User: My target is ParE1/3/4, a toxin from Rhizobiaceae.

Target sequence: MTDRPVRFTPEANADLTELFDYLAPRAGSTIALKYVRDIHGYCLGFALFPERGFAREDLRPGLRVVGFRRRASIVFQVKDEQVTIIRIFHHGRDVRISEESPTPPRRPPRRRGSSGA

Starting nanobody: EVQLVESGGGVVQPGRSLRLSCAASGFTFSDDNMHWVRQAPGKGLEWIGNIFSSGYTNYNPSLKSLVTISRDDSTNTLYLQMNSLRAEDTAIYYCARMEVPPDIFQGEYRVKLSWGKGTLVTVSS

Computed backbone of the complex, before any changes:
Amino acid sequence: MTDRPVRFTPEANADLTELFDYLAPRAGSTIALKYVRDIHGYCLGFALFPERGFAREDLRPGLRVVGFRRRASIVFQVKDEQVTIIRIFHHGRDVRISEESPTPPRRPPRRRGSSGA
Amino acid sequence: EVQLVESGGGVVQPGRSLRLSCAASGFTFSDDNMHWVRQAPGKGLEWIGNIFSSGYTNYNPSLKSLVTISRDDSTNTLYLQMNSLRAEDTAIYYCARMEVPPDIFQGEYRVKLSWGKGTLVTVSS
Repeated sequence: MTDRPVRFTPEANADLTELFDYLAPRAGSTIALKYVRDIHGYCLGFALFPERGFAREDLRPGLRVVGFRRRASIVFQVKDEQVTIIRIFHHGRDVRISEESPTPPRRPPRRRGSSGA
Repeated sequence: EVQLVESGGGVVQPGRSLRLSCAASGFTFSDDNMHWVRQAPGKGLEWIGNIFSSGYTNYNPSLKSLVTISRDDSTNTLYLQMNSLRAEDTAIYYCARMEVPPDIFQGEYRVKLSWGKGTLVTVSS
């Protein structure tokens, strides 16, 4: 099988760390770590299955961009010798883990009448 | 040793549905990221999708309306449901296990994948 290493740039690692630091106080460390590990594992799959998302050859040879759960965009570059994860951009800071899966509607919605978050 | 055994392939008519199974052993199935991949005759590998240990799925956008991936951790089984099959869906279908590394902040990873032998699906009248 193709045995191509996956490298994360220092910026991509910082992106993951920032996501964890943002999520942990809001959702708990267990949930935050699981989400960050899921993104990381998704990126590792590019070693064999790199043709995901869409190509941005106009910006850089081998460059691709793929979404992750409609909350993040992963920018990566595919070369014969390696896959490089360049950046992991988040669509806003408020990542809703598990609630983005298709789930049956719950009966008790959040109250709207109270001002707040 | 890791073992992945696909089943459920065969000859089906266009427009029909088919569910493939992948029985897993030799690792902690509930911890790992699992993938379905296919290879049509004369073509390269095409990623279908993955399912995380959490149950969340990601799909190839060109296939996502046609396929559903699920897992049953109590029986260590991965499933691929395919609907409205077309002749172009003829392929060998593989499941693959990606080992989850313990440390996510290293700068470089060599991905460890284990593959099944595949199951052939032929869509033909």

Where does the binder sit?

Model: It covers a helical face of the target, around R37 to L48, and a neighboring strand, V6 to F8. Its CDR3 loop reaches both, while CDR2 lies by target D38, Y42 and R69. All structures and binding outcomes here are computed, not measured. Numbering is sequential along each chain, not by an antibody scheme.

User: What does N33Y/Y56S/G107W/Y109L do to the binder?

Model: Originally, N33 grazes target G41, Y56 rests on target R69, and G107 forms a backbone hydrogen bond with target F8. Y109 pairs with the backbone of target V6, lies against target F8, H40 and L44, and hydrogen-bonds to that histidine.

This design is predicted to bind more weakly, so the starting one stays. Y33 adds hydrogen bonds to target R37 and D38, S56 bonds to target R69, and W107 meets target R7. L109, however, loses the packing against target F8 and the bond to target H40. That may outweigh the gains, though four simultaneous changes obscure the cause.

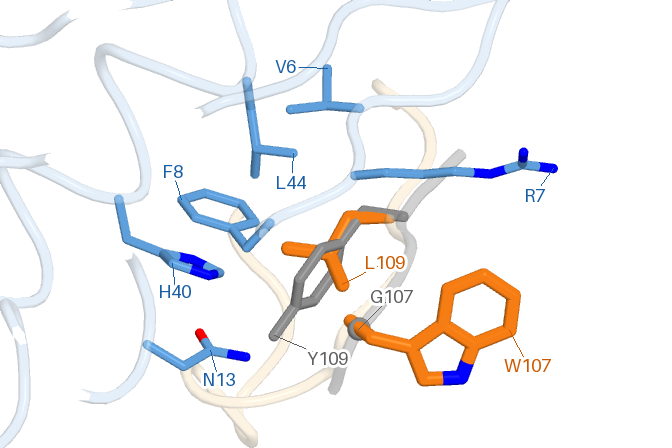
Binder changes Y109L and G107W near target V6, R7, F8, H40 and L44, with old side chains gray, new ones orange and target residues blue. Dashes in these pictures mark polar contacts in a single prediction; only those that persist from model to model count as bonds in the text.

User: What about Q106G?

Model: Q106, in CDR3, only brushes target N13. With glycine, the nanobody is predicted to bind more tightly, making this the best design so far. The backbones of binder F105 and G106 now both hydrogen-bond to target N13, and F105 also reaches target L16. Glycine's flexibility probably lets the loop settle closer.

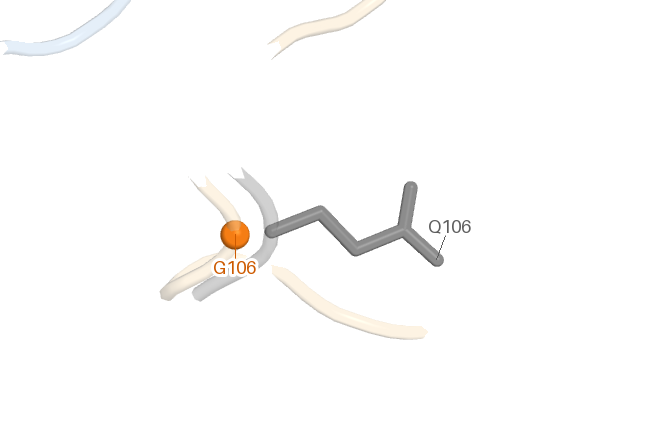
Binder change Q106G, with no target residue near enough to be drawn.

User: And adding N58V/P101A/I104T/Y109M to that?

Model: N58 in CDR2 touches target Y42. In CDR3, P101 touches target L44, I104 lies against target V36, R37 and H40, and Y109 bridges the target's strand and helix.

Far weaker binding is predicted, and the changes are dropped. No reliable bound arrangement emerges, so new contacts cannot be described. Disturbing three CDR3 packing residues together may remove too much support, but none can be singled out.

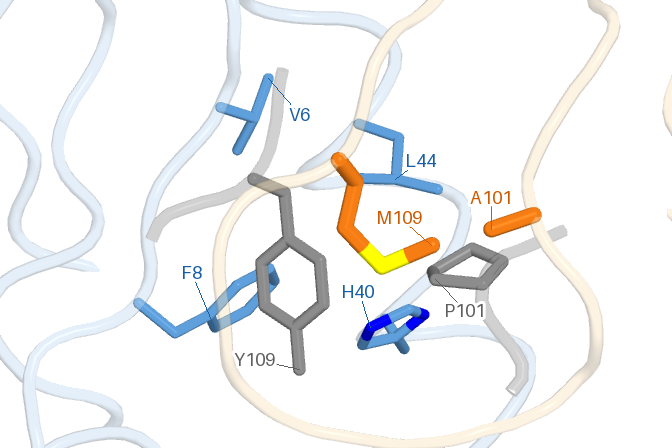
Binder changes Y109M and P101A, with target V6, F8, H40 and L44.

User: How does Y56W fare?

Model: Y56, in CDR2, leans on target R69. Predicted binding is about the same with tryptophan, so tyrosine stays. The larger ring rests on the same arginine and apparently finds nothing more to use.

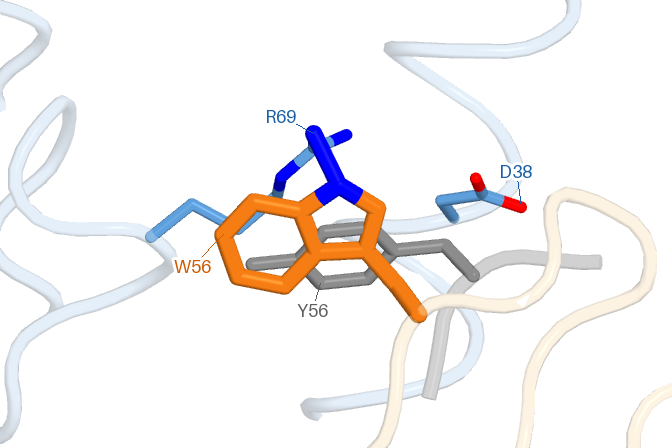
Binder change Y56W beside target D38 and R69.

User: What happens with V111S?

Model: V111, in CDR3, nestles against target L44 and A47. The serine design is predicted to bind far more weakly and is set aside. S111 hydrogen-bonds to the backbone of target L44 but gives up the nonpolar packing. Elsewhere, despite new contacts from binder V100 to target R37, the loop loses hydrogen bonds to target H40 and N13 and a salt bridge to target R7. Valine likely anchors the loop on this hydrophobic patch.

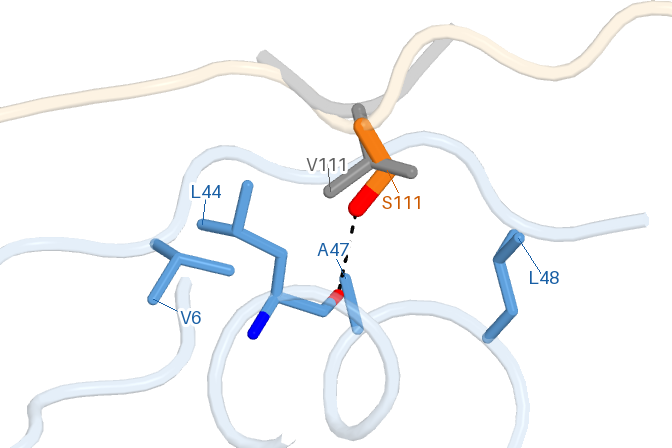
Binder change V111S among target V6, L44, A47 and L48.

User: And M98Q?

Model: M98, early in CDR3, contacts target G41 and L44. The prediction is tighter binding, so M98Q joins Q106G in the best design so far. Glutamine trades that packing for a hydrogen bond to the backbone of target G41. Glycine leaves the helix backbone accessible, which plausibly suits a polar amide of about methionine's length.

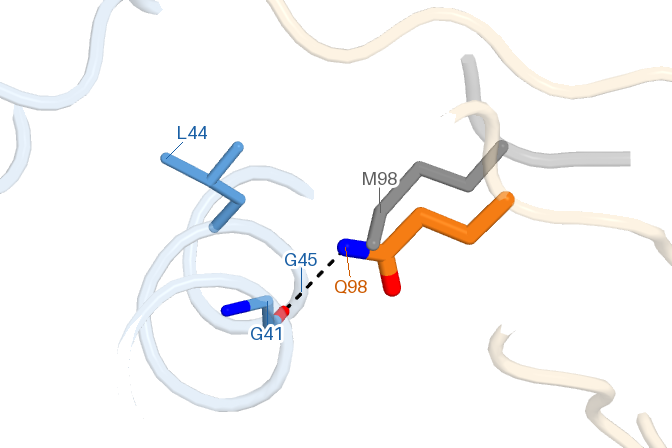
Binder change M98Q facing target G41, L44 and G45.

User: What does N58A do?

Model: N58 sits against target Y42. The design is predicted to bind about as tightly as before and is not adopted. Alanine still touches that tyrosine, suggesting the amide is dispensable. A hydrogen bond from binder S53 to target K34 disappears without evident cost.

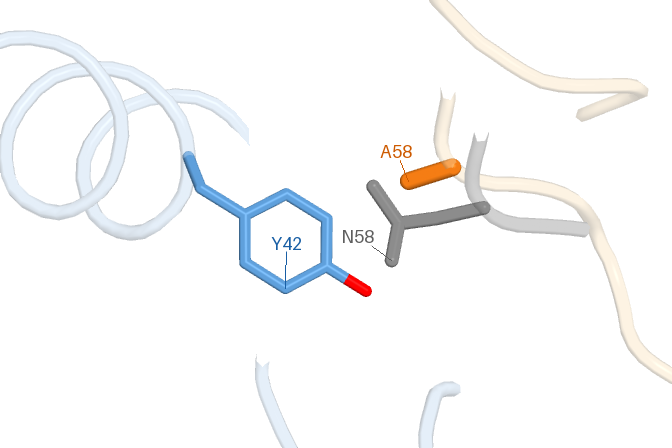
Binder change N58A next to target Y42.

User: How about I104H?

Model: I104 fits against target V36, R37 and H40. With histidine, the binder is predicted to hold far more weakly, so isoleucine remains. H104 only skims target H40, and hydrogen bonds from binder P101 to target R37 and binder G106 to target N13 vanish. A flat, polar ring probably cannot fill the space as the branched hydrocarbon does, unsettling its neighbors.

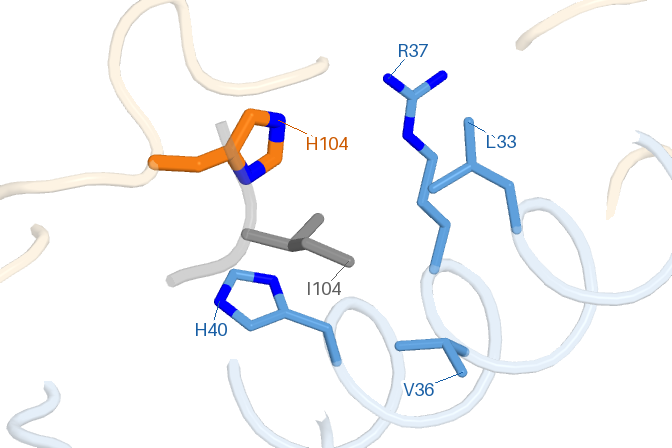
Binder change I104H with target L33, V36, R37 and H40.

User: What comes of D31T/Y56S/F105H/G107D?

Model: D31, in CDR1, has no lasting target contact, and Y56 lies on target R69. F105 covers target L16 and T17 and bonds to target N13, while G107 pairs with the backbone of target F8.

Predicted binding hardly moves, and none of these changes is kept. T31 stays clear of the target, S56 hydrogen-bonds to target R69, H105 merely grazes target N13, and D107 preserves the backbone pairing. These positions may be tolerant, or gains and losses may cancel.

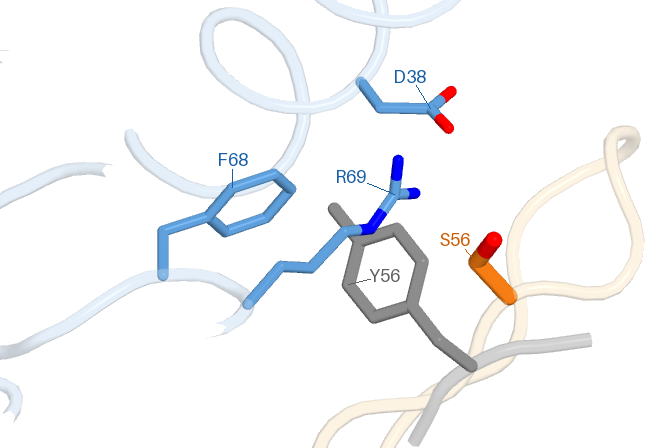
Binder change Y56S near target D38, F68 and R69.

User: And T57A?

Model: T57, in CDR2, makes no consistent contact with the target. The prediction is essentially unchanged, and threonine stays. Alanine makes none either, which likely explains the indifference.

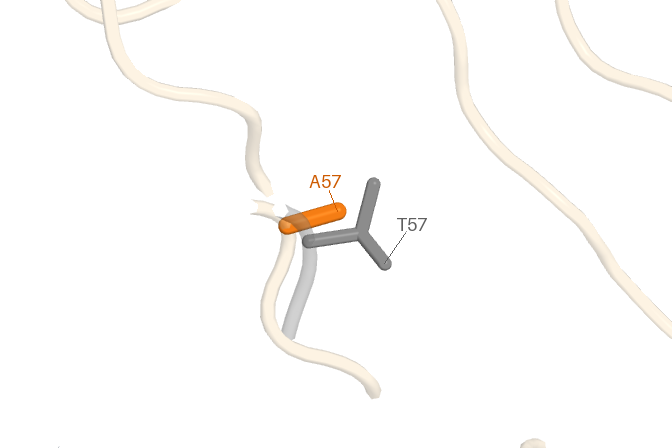
Binder change T57A, with no target residue close enough to show.

User: What about H35Y?

Model: H35, in CDR1, has no stable partner on the target. Tyrosine is predicted to bind about equally well and is not carried forward. It just reaches target G41, G45 and R52, probably too lightly to matter, while the bond from binder S53 to target K34 is lost.

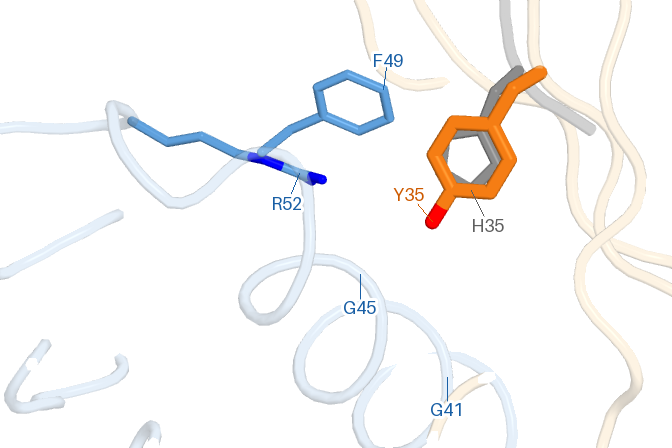
Binder change H35Y with target G41, G45, F49 and R52.

User: How does E108V do?

Model: E108, in CDR3, lies along target P5 and R7, forming a salt bridge with the arginine. Expected binding is much the same, so glutamate stays. Valine retains only the packing against target R7. The salt bridge seems to add little, perhaps because water competes for both charges.

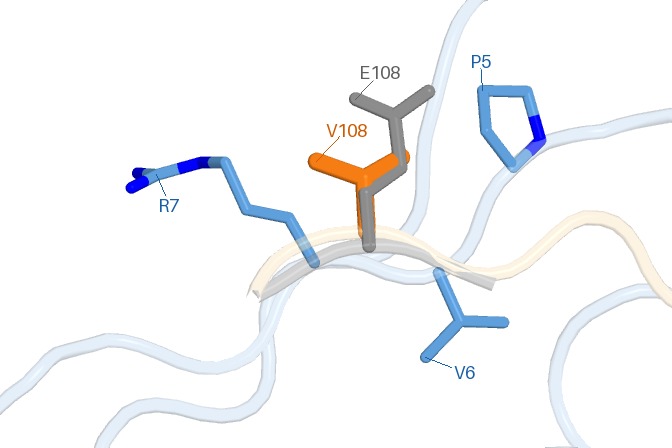
Binder change E108V alongside target P5, V6 and R7.

User: And L113I?

Model: L113, late in CDR3, touches target L48. The design is predicted to bind neither more tightly nor more weakly, leaving the best design so far as it is. Isoleucine meets the same leucine, so either hydrophobic shape appears adequate. Binder S53 again lets go of target K34.

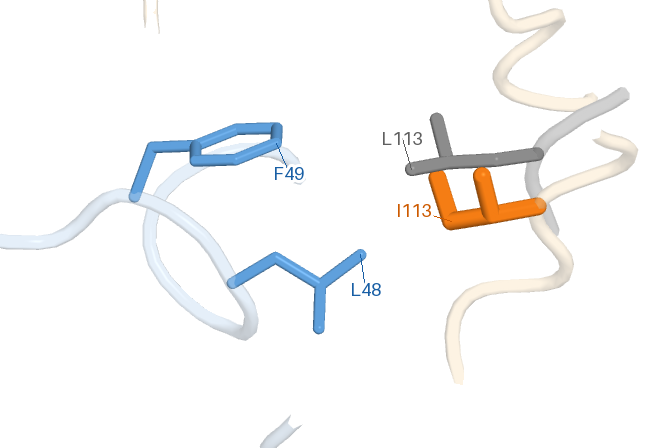
Binder change L113I by target L48 and F49.

User: What does Y56H/N58A/G107P/L113I give?

Model: Beforehand, binder Y56, N58 and L113 rest on target R69, Y42 and L48 respectively, and binder G107 pairs with the backbone of target F8.

This combination is predicted to bind more tightly and becomes the best design so far. H56 both packs against target R69 and hydrogen-bonds to it. The other three positions keep their contacts, though binder S53 loses target K34. Proline may stiffen the loop in its bound shape, and its carbonyl can still accept a hydrogen bond. Since N58A and L113I were each neutral alone, Y56H and G107P are the likelier contributors, but neither is isolated, and the changes could cooperate.

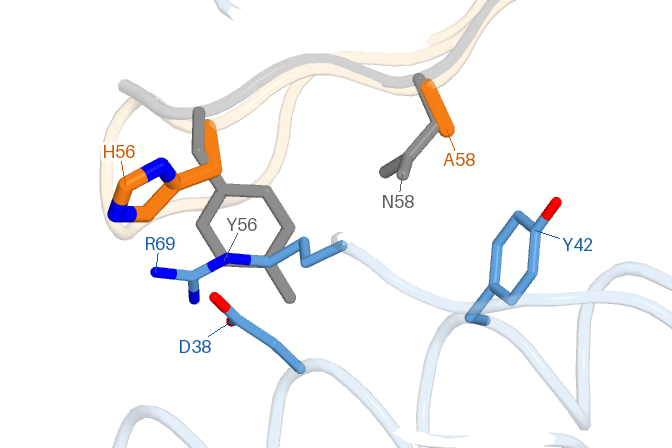
Binder changes Y56H and N58A near target D38, Y42 and R69, with the old binder laid onto the new pose.

User: What about Y109L on its own?

Model: Y109 pairs with the backbone of target V6 and sets its ring against target F8, H40 and L44. With leucine, the design is predicted to bind far more weakly, so tyrosine is retained. L109 keeps the backbone pairing and both helix contacts but no longer reaches target F8. Binder F105 and G106 lose their bonds to target N13, although binder I104 gains one to target H40. The long aromatic side chain probably seats the loop between strand and helix, and its loss may also have hurt the earlier combinations containing Y109L or Y109M.

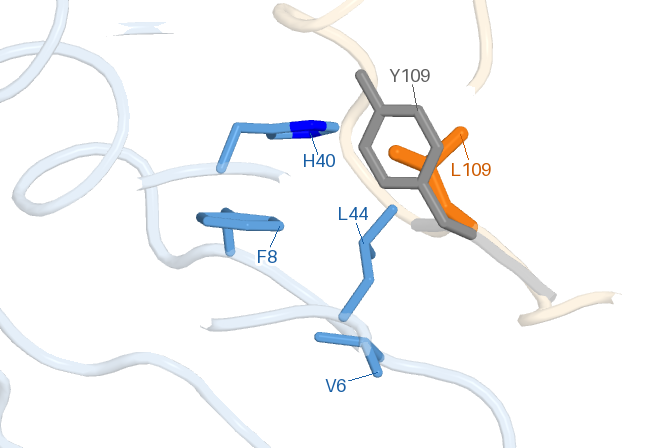
Binder change Y109L among target V6, F8, H40 and L44.

User: Which design is best overall?

Model: The one carrying Y56H/N58A/M98Q/Q106G/G107P/L113I, which is predicted to bind far more tightly than the starting nanobody.

Its sequence: EVQLVESGGGVVQPGRSLRLSCAASGFTFSDDNMHWVRQAPGKGLEWIGNIFSSGHTAYNPSLKSLVTISRDDSTNTLYLQMNSLRAEDTAIYYCARQEVPPDIFGPEYRVKISWGKGTLVTVSS

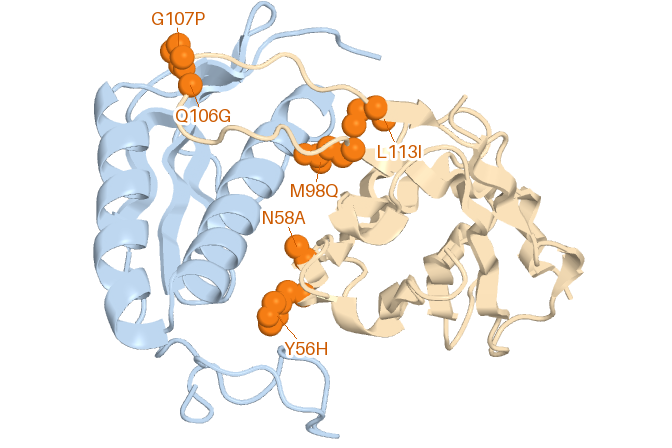
The whole final complex, with the target pale blue, the binder pale orange and side chains that differ from the start as orange spheres.

User: So what does this target want from a binder?

Model: The predictions favor a CDR3 that pairs its backbone with target V6 and F8 and is held by three side chains. These are a branched hydrophobic I104 against target V36, R37 and H40, an aromatic Y109 across target F8, H40 and L44, and a nonpolar V111 on target L44 and A47. They also favor glycine at binder position 106, where the backbone meets target N13, and glutamine at 98, bonding to target G41. Binder H56 and P107 are supported only as part of a combination.

Binder positions 35, 56, 57, 58, 108 and 113 tolerate the single changes tried. The changes to avoid are polar replacements at binder 104 or 111 and leucine at 109, each of which costs local packing, hydrogen bonds elsewhere in the loop and much predicted binding strength.